The target is coenzyme PQQ synthesis protein D (PqqD), a bacterial protein. The site considered here spans strands, loops and helices, and mixes charged side chains with nonpolar ones. The binder is a nanobody.

Target sequence, possibly one domain of the protein: MPTSNQEVLSIVFRILEGLEYEVSPEGIVTILEKQEHKVQKFFRRLRFNIPKYKRISLDEYGSYIFLQIDGMKTVKDIGEKLEAKYGDKAQPLYERLLLFLNHIEVNCHYIEKINF

Starting nanobody: DVQLVESGGGLVQPGGSLRLSCAASGRTSSIYIMGWFRQAPGKEREFVVAINDDGRTRDAVSLEGRFTISRDNAKNTVYLQINSLRPEDTAVYYCASQPRRRIRNPESPNGYDYWGQGTLVTVSS

In silico complex, binder last:
Amino acid sequence: MPTSNQEVLSIVFRILEGLEYEVSPEGIVTILEKQEHKVQKFFRRLRFNIPKYKRISLDEYGSYIFLQIDGMKTVKDIGEKLEAKYGDKAQPLYERLLLFLNHIEVNCHYIEKINF
Amino acid sequence: DVQLVESGGGLVQPGGSLRLSCAASGRTSSIYIMGWFRQAPGKEREFVVAINDDGRTRDAVSLEGRFTISRDNAKNTVYLQINSLRPEDTAVYYCASQPRRRIRNPESPNGYDYWGQGTLVTVSS
Repeated sequence: MPTSNQEVLSIVFRILEGLEYEVSPEGIVTILEKQEHKVQKFFRRLRFNIPKYKRISLDEYGSYIFLQIDGMKTVKDIGEKLEAKYGDKAQPLYERLLLFLNHIEVNCHYIEKINF
Repeated sequence: DVQLVESGGGLVQPGGSLRLSCAASGRTSSIYIMGWFRQAPGKEREFVVAINDDGRTRDAVSLEGRFTISRDNAKNTVYLQINSLRPEDTAVYYCASQPRRRIRNPESPNGYDYWGQGTLVTVSS
């Protein structure tokens, strides 16, 4: 874990290898979580209509942030993009951004830190 | 879609320098990341360096900073400057791109949708 706000702003994230997602024409990200459990595959073979993927859509704010995560931009870089796009509507800028990034890293396992 | 054409390869002496170019055409506004990879004989394709839309770069640590990418947005062209050339840098060098709507790990070849045909760099031993 980073030890200061300055260290946190320098963190770079990448999207986890193997994570599948789609982007709508409007820029909304939908995460495709595979449903590959043994039970799900069994029922699919018996012709139950069990989808291969669970679809989880991010809101506009989350989608924009997700699409900035490229393995090169720092948290500070992403914050600057947010401020340019949303202005005052992004406030409180880094508190809100870091809560989202922590959620999709720690709780969802969509992203990971690169050089912390 | 996007077409990428590399140029600038050739035969060079050890210790020399070379600049490769990659010209993009087609739907160039969709390009988000441009990267350079290389493939030496008998080896797997290897990440060299990448640049994103903000000009942030990331290079392979193993190449010790000898490889620098730059971008000329007006020309839709990226360059690879290779310094202090060594015989082990002999490889086919490929330009590749990731679109804005499908961003992946810049170091993974599997993240790049569009590839050039490559340009050969030979460093005499």

Every structure here is computed rather than measured, as is every gain, loss or lack of change. Numbering runs sequentially along each chain, not by an antibody scheme. Residues belong to the nanobody unless marked as the target's.

## Trial 1: I33S/I51Y

Q: I33 in CDR1 rests against target M72, which I51 in CDR2 only grazes. What does I33S/I51Y do?

A: The pair is computed to be neutral, so the starting design stays. Both new residues only graze target M72, but A50 now packs there and R101 hydrogen-bonds to the backbone of target S24. These gains may offset the lost isoleucine contact.

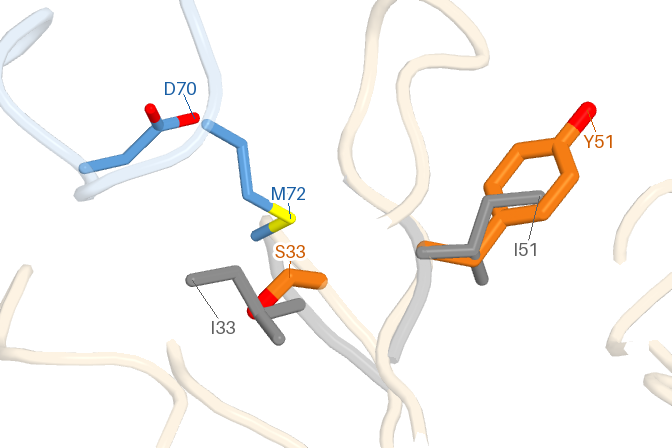
I33S/I51Y near target D70 and M72, with old side chains gray, new ones orange and target residues blue. In every panel, a dashed line is a polar contact in that particular model; only those that persist from model to model count as bonds in the text.

## Trial 2: Y32V

Q: Y32 in CDR1 lies against target D70 and hydrogen-bonds to it and to target K73. How does Y32V fare?

A: It is computed to be favorable and is carried forward. V32 hardly reaches target D70. R56 gains packing on target D77, R58 trades target M72 and I114 for F116, and D54 loses its salt bridge to target K73. These mixed changes do not clearly explain the gain.

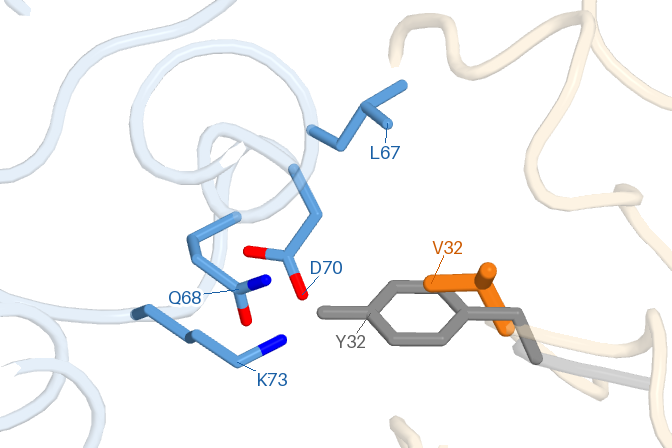
Y32V with target L67, Q68, D70 and K73.

## Trial 3: R56Y/P106F

Q: R56 in CDR2 forms a salt bridge with target D77, and P106 in CDR3 sits on target G71 and M72. What follows from R56Y/P106F?

A: Computed to be favorable, both mutations join Y32V in the best design so far. Y56 lies across target M72, K73 and D77, hydrogen-bonding to the last, while F106 keeps proline's partners. D54 regains its bridge to target K73. The rings may cover the surface around target M72 more fully, though neither can be credited alone.

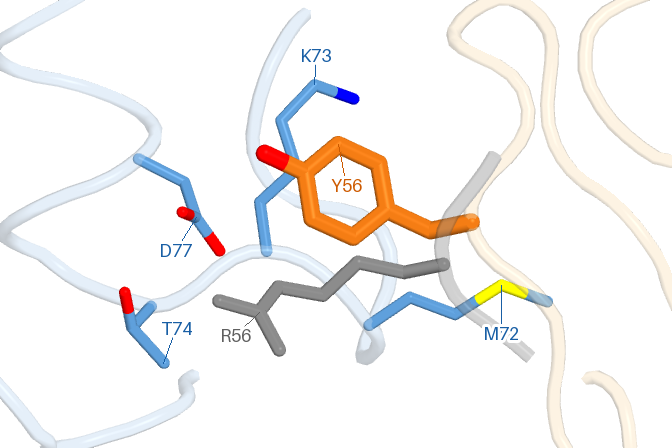
R56Y with target M72, K73, T74 and D77.

## Trial 4: D54N/R58Q

Q: In CDR2, D54 forms salt bridges with target K73 and K81, while R58 touches target M72 and hydrogen-bonds to its backbone. What about D54N/R58Q?

A: This is computed to be unfavorable and is dropped. N54 makes only a hydrogen bond to target K81, and Q58 has no lasting contact. Lost charge pairing, lost packing or both may be responsible.

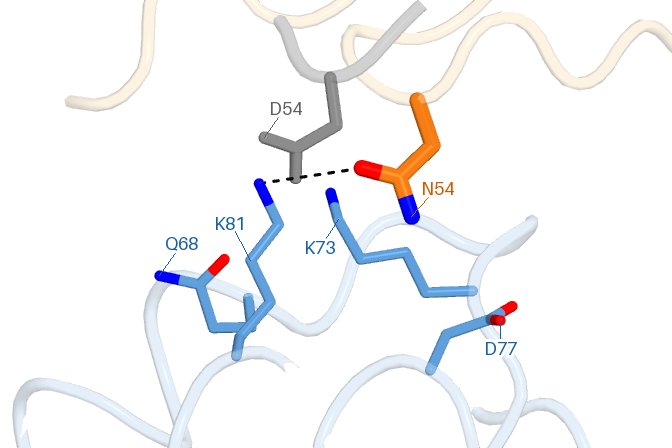
D54N with target K73, D77 and K81.

## Trial 5: R102T/N105P

Q: In CDR3, the backbone of R102 hydrogen-bonds to target Y21, and N105 brushes target R14 and E17. How does R102T/N105P compare?

A: It is computed to be strongly unfavorable and is discarded. No reliable placement on the target emerges. Proline restricts the backbone and might distort the loop, but R102T could also contribute.

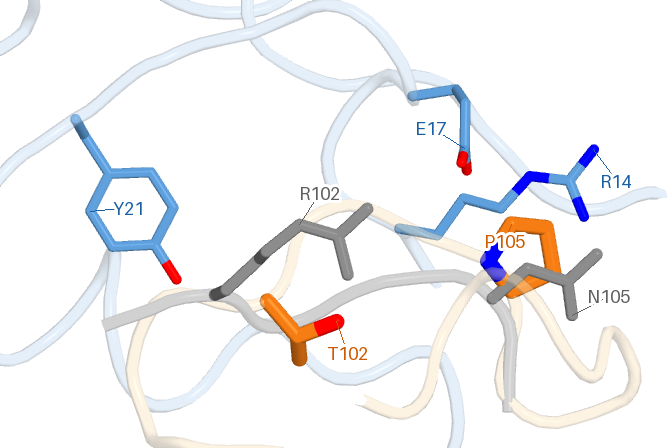
R102T/N105P laid onto the earlier design's pose, with target R14, E17 and Y21.

## Trial 6: I103T/R104Q

Q: I103 in CDR3 packs against target I15 and D70, and its backbone hydrogen-bonds to target Y21. R104 bonds to the backbone of target L19. What does I103T/R104Q bring?

A: The pair is computed to be strongly unfavorable and is not kept. The nanobody shifts: T103 hydrogen-bonds to target E17 and Q104 to the backbones of target I15 and I69, while D53 loses its salt bridge to target K73. The new polar contacts apparently cannot replace the original fit.

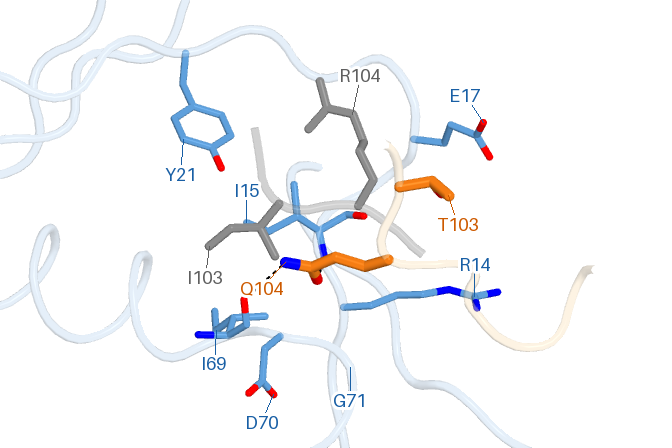
I103T/R104Q with target I15, E17, Y21, I69 and D70.

## Trial 7: R104F/N105Y

Q: R104 bonds to the backbone of target L19, and N105 skims target R14 and E17. What happens with the aromatic pair R104F/N105Y?

A: Computed to be strongly unfavorable, it is set aside. The binding geometry becomes uncertain. Phenylalanine lacks arginine's charge and hydrogen-bond donors, which may matter, as may the bulk of adjacent rings.

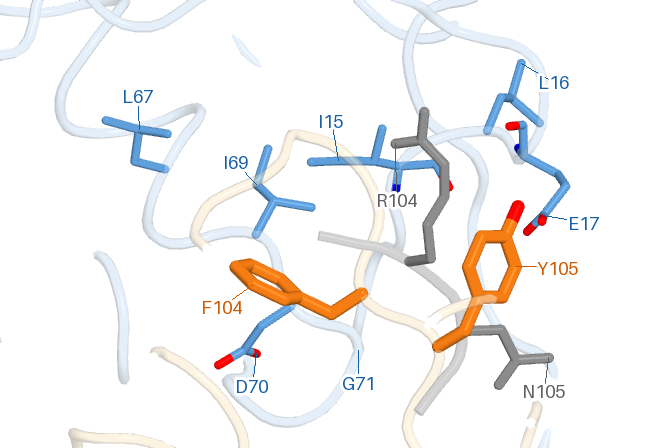
R104F/N105Y overlaid on the earlier design's pose, with target I15, L16, E17 and D70.

## Trial 8: R101G

Q: R101 in CDR3 makes only glancing contact with target Y21 and V23. What is the effect of R101G?

A: The mutation is computed to be strongly unfavorable, so R101 stays. G101 forms a backbone hydrogen bond to target Y21, but R100 and R102 lose theirs, and R100 leaves target L67. Glycine's flexibility probably lets the loop rearrange, so even a residue with little contact can matter.

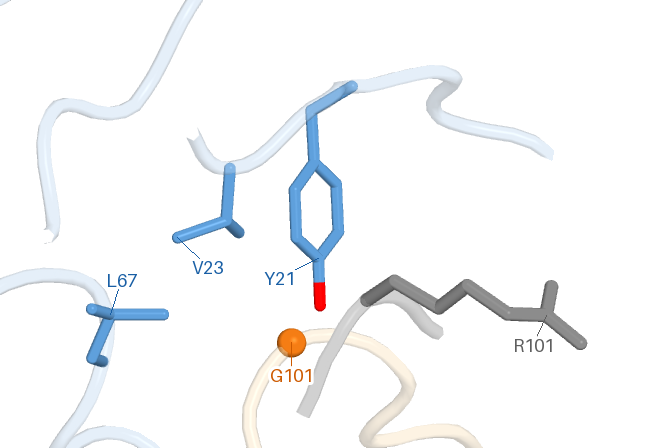
R101G with target Y21, V23 and L67.

## Trial 9: R100E

Q: R100 in CDR3 leans on target L67 and bonds through its backbone to target Y21. How does R100E fare?

A: This charge reversal is computed to be strongly unfavorable and is dropped. There is no dependable pose to inspect. The shorter glutamate may pack less well, or be repelled by the site's acidic residues.

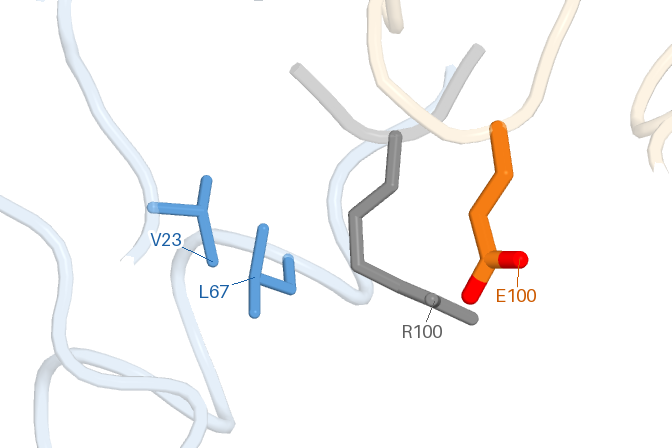
R100E with target V23 and L67.

## Trial 10: I103S

Q: The side chain of I103 rests on target I15 and D70. What does I103S do?

A: Serine is computed to be strongly unfavorable, and I103 remains. The variant cannot be placed with confidence. As a single mutation, it suggests that isoleucine's particular nonpolar shape helps seat CDR3.

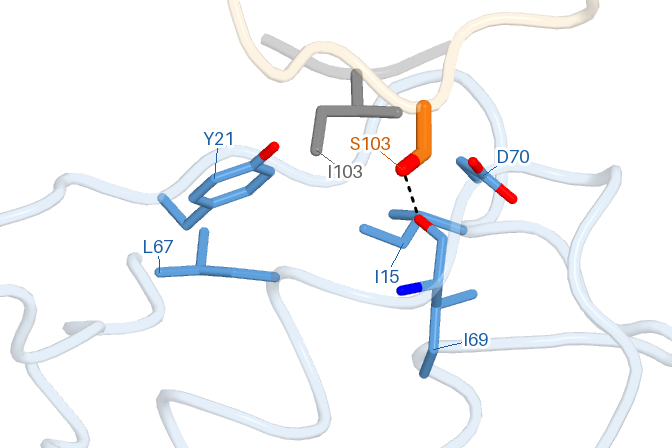
I103S with target I15, Y21 and D70.

## Trial 11: I33S

Q: I33 still packs against target M72. What comes of I33S alone in the best design so far?

A: It is computed to be strongly unfavorable and is not adopted. No clear pose is found. The same mutation was part of a neutral pair in trial 1, so its cost seems to depend on context: I51Y may have compensated, or the newer design may rely more on I33.

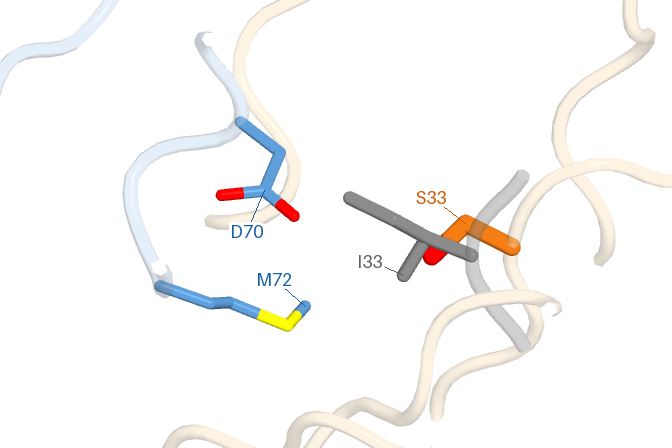
I33S with target D70 and M72.

## Trial 12: N52G/D54S

Q: N52 in CDR2 hydrogen-bonds to target D70 and touches target M72, while D54 pairs with target K73 and K81. How does N52G/D54S compare?

A: The smaller residues are computed to be strongly unfavorable and are discarded. The nanobody's position becomes uncertain, plausibly because CDR2 gives up polar anchors. The two effects cannot be separated.

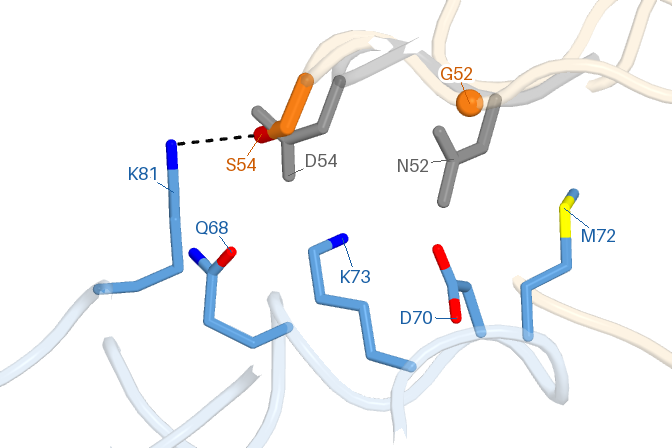
N52G/D54S with target D70, M72, K73 and K81.

## Trial 13: I103F/N105E

Q: I103 sits against target I15 and D70, and N105 just reaches target R14 and E17. What about I103F/N105E?

A: This pair is computed to be strongly unfavorable and is left behind. Without a trustworthy pose, the cause is a guess: the ring may not fit isoleucine's space, or glutamate may repel target E17.

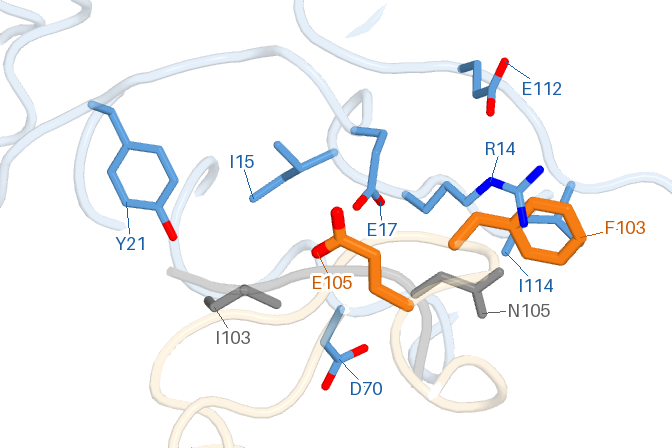
I103F/N105E laid onto the earlier design's pose, with target R14, I15, E17 and D70.

## Trial 14: D54M/R104Y

Q: D54 bridges to target K73 and K81, and R104 bonds to the backbone of target L19. What follows from D54M/R104Y?

A: The change is computed to be unfavorable and is not kept. M54 packs against target K73, D77 and K81 without salt bridges, and Y104 merely brushes target L16, G18 and Y21. R100 and R102 lose their backbone bonds to target Y21. Packing seems a poor substitute for these polar contacts.

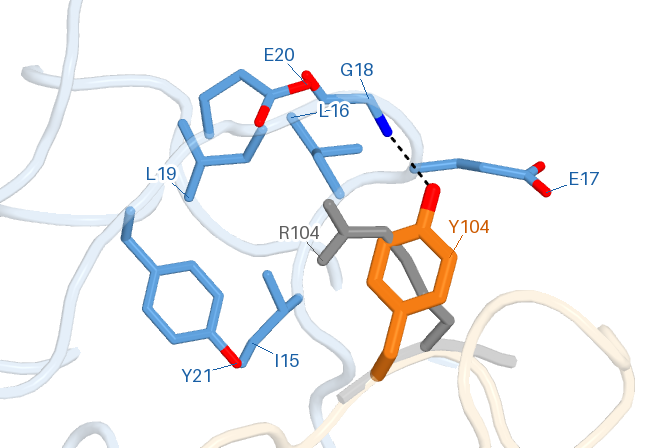
R104Y with target L16, G18, L19, E20 and Y21.

## Trial 15: Y56R/N105H

Q: Y56 covers target M72, K73 and D77, while N105 lightly touches target R14 and E17. What does Y56R/N105H do?

A: It is computed to be favorable, and both mutations are kept. R56 restores its salt bridge to target D77. H105 packs against target R14 and E17 and hydrogen-bonds to the backbone of target I15. Together these may outweigh D54 losing its bridge to target K73 and nearing the like charge of target D77.

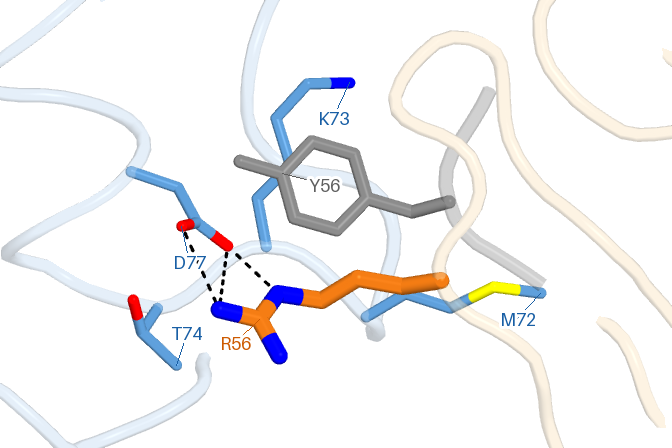
Y56R with target M72, K73, T74 and D77.

## The resulting design

The best design overall carries Y32V/N105H/P106F, with position 56 back to arginine. It is computed to be much more favorable than the start, with moderate confidence in its predicted interface.

Final nanobody: DVQLVESGGGLVQPGGSLRLSCAASGRTSSIVIMGWFRQAPGKEREFVVAINDDGRTRDAVSLEGRFTISRDNAKNTVYLQINSLRPEDTAVYYCASQPRRRIRHFESPNGYDYWGQGTLVTVSS

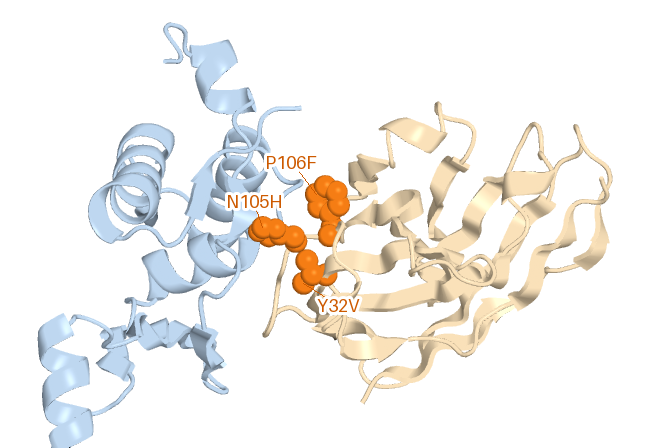
The final complex, with the target pale blue, the nanobody pale orange and side chains that differ from the start as orange spheres.

## What this target wants

In CDR3, the predictions favor a loop whose backbone bonds to target Y21, with arginines at 100 and 101 and a branched, nonpolar isoleucine at 103. Evidence from paired mutations also supports R104, which reaches the backbone of target L19 and the charge of target E20, and histidine at 105 beside target R14 and E17.

Around target M72, they favor nonpolar cover from I33 and F106, with valine rather than tyrosine at nearby position 32. CDR2, tested only in pairs, supplies complementary polar groups: N52 for target D70, acidic D53 and D54 for target K73 and K81, and R56 for target D77, though tyrosine also fits there. R58 adds packing on target M72 and F116.

The predictions argue against glycine at 101, glutamate at 100 and serine at 103 or, on its own, at 33. Every pair that replaces D54 or R104 is also computed to be unfavorable.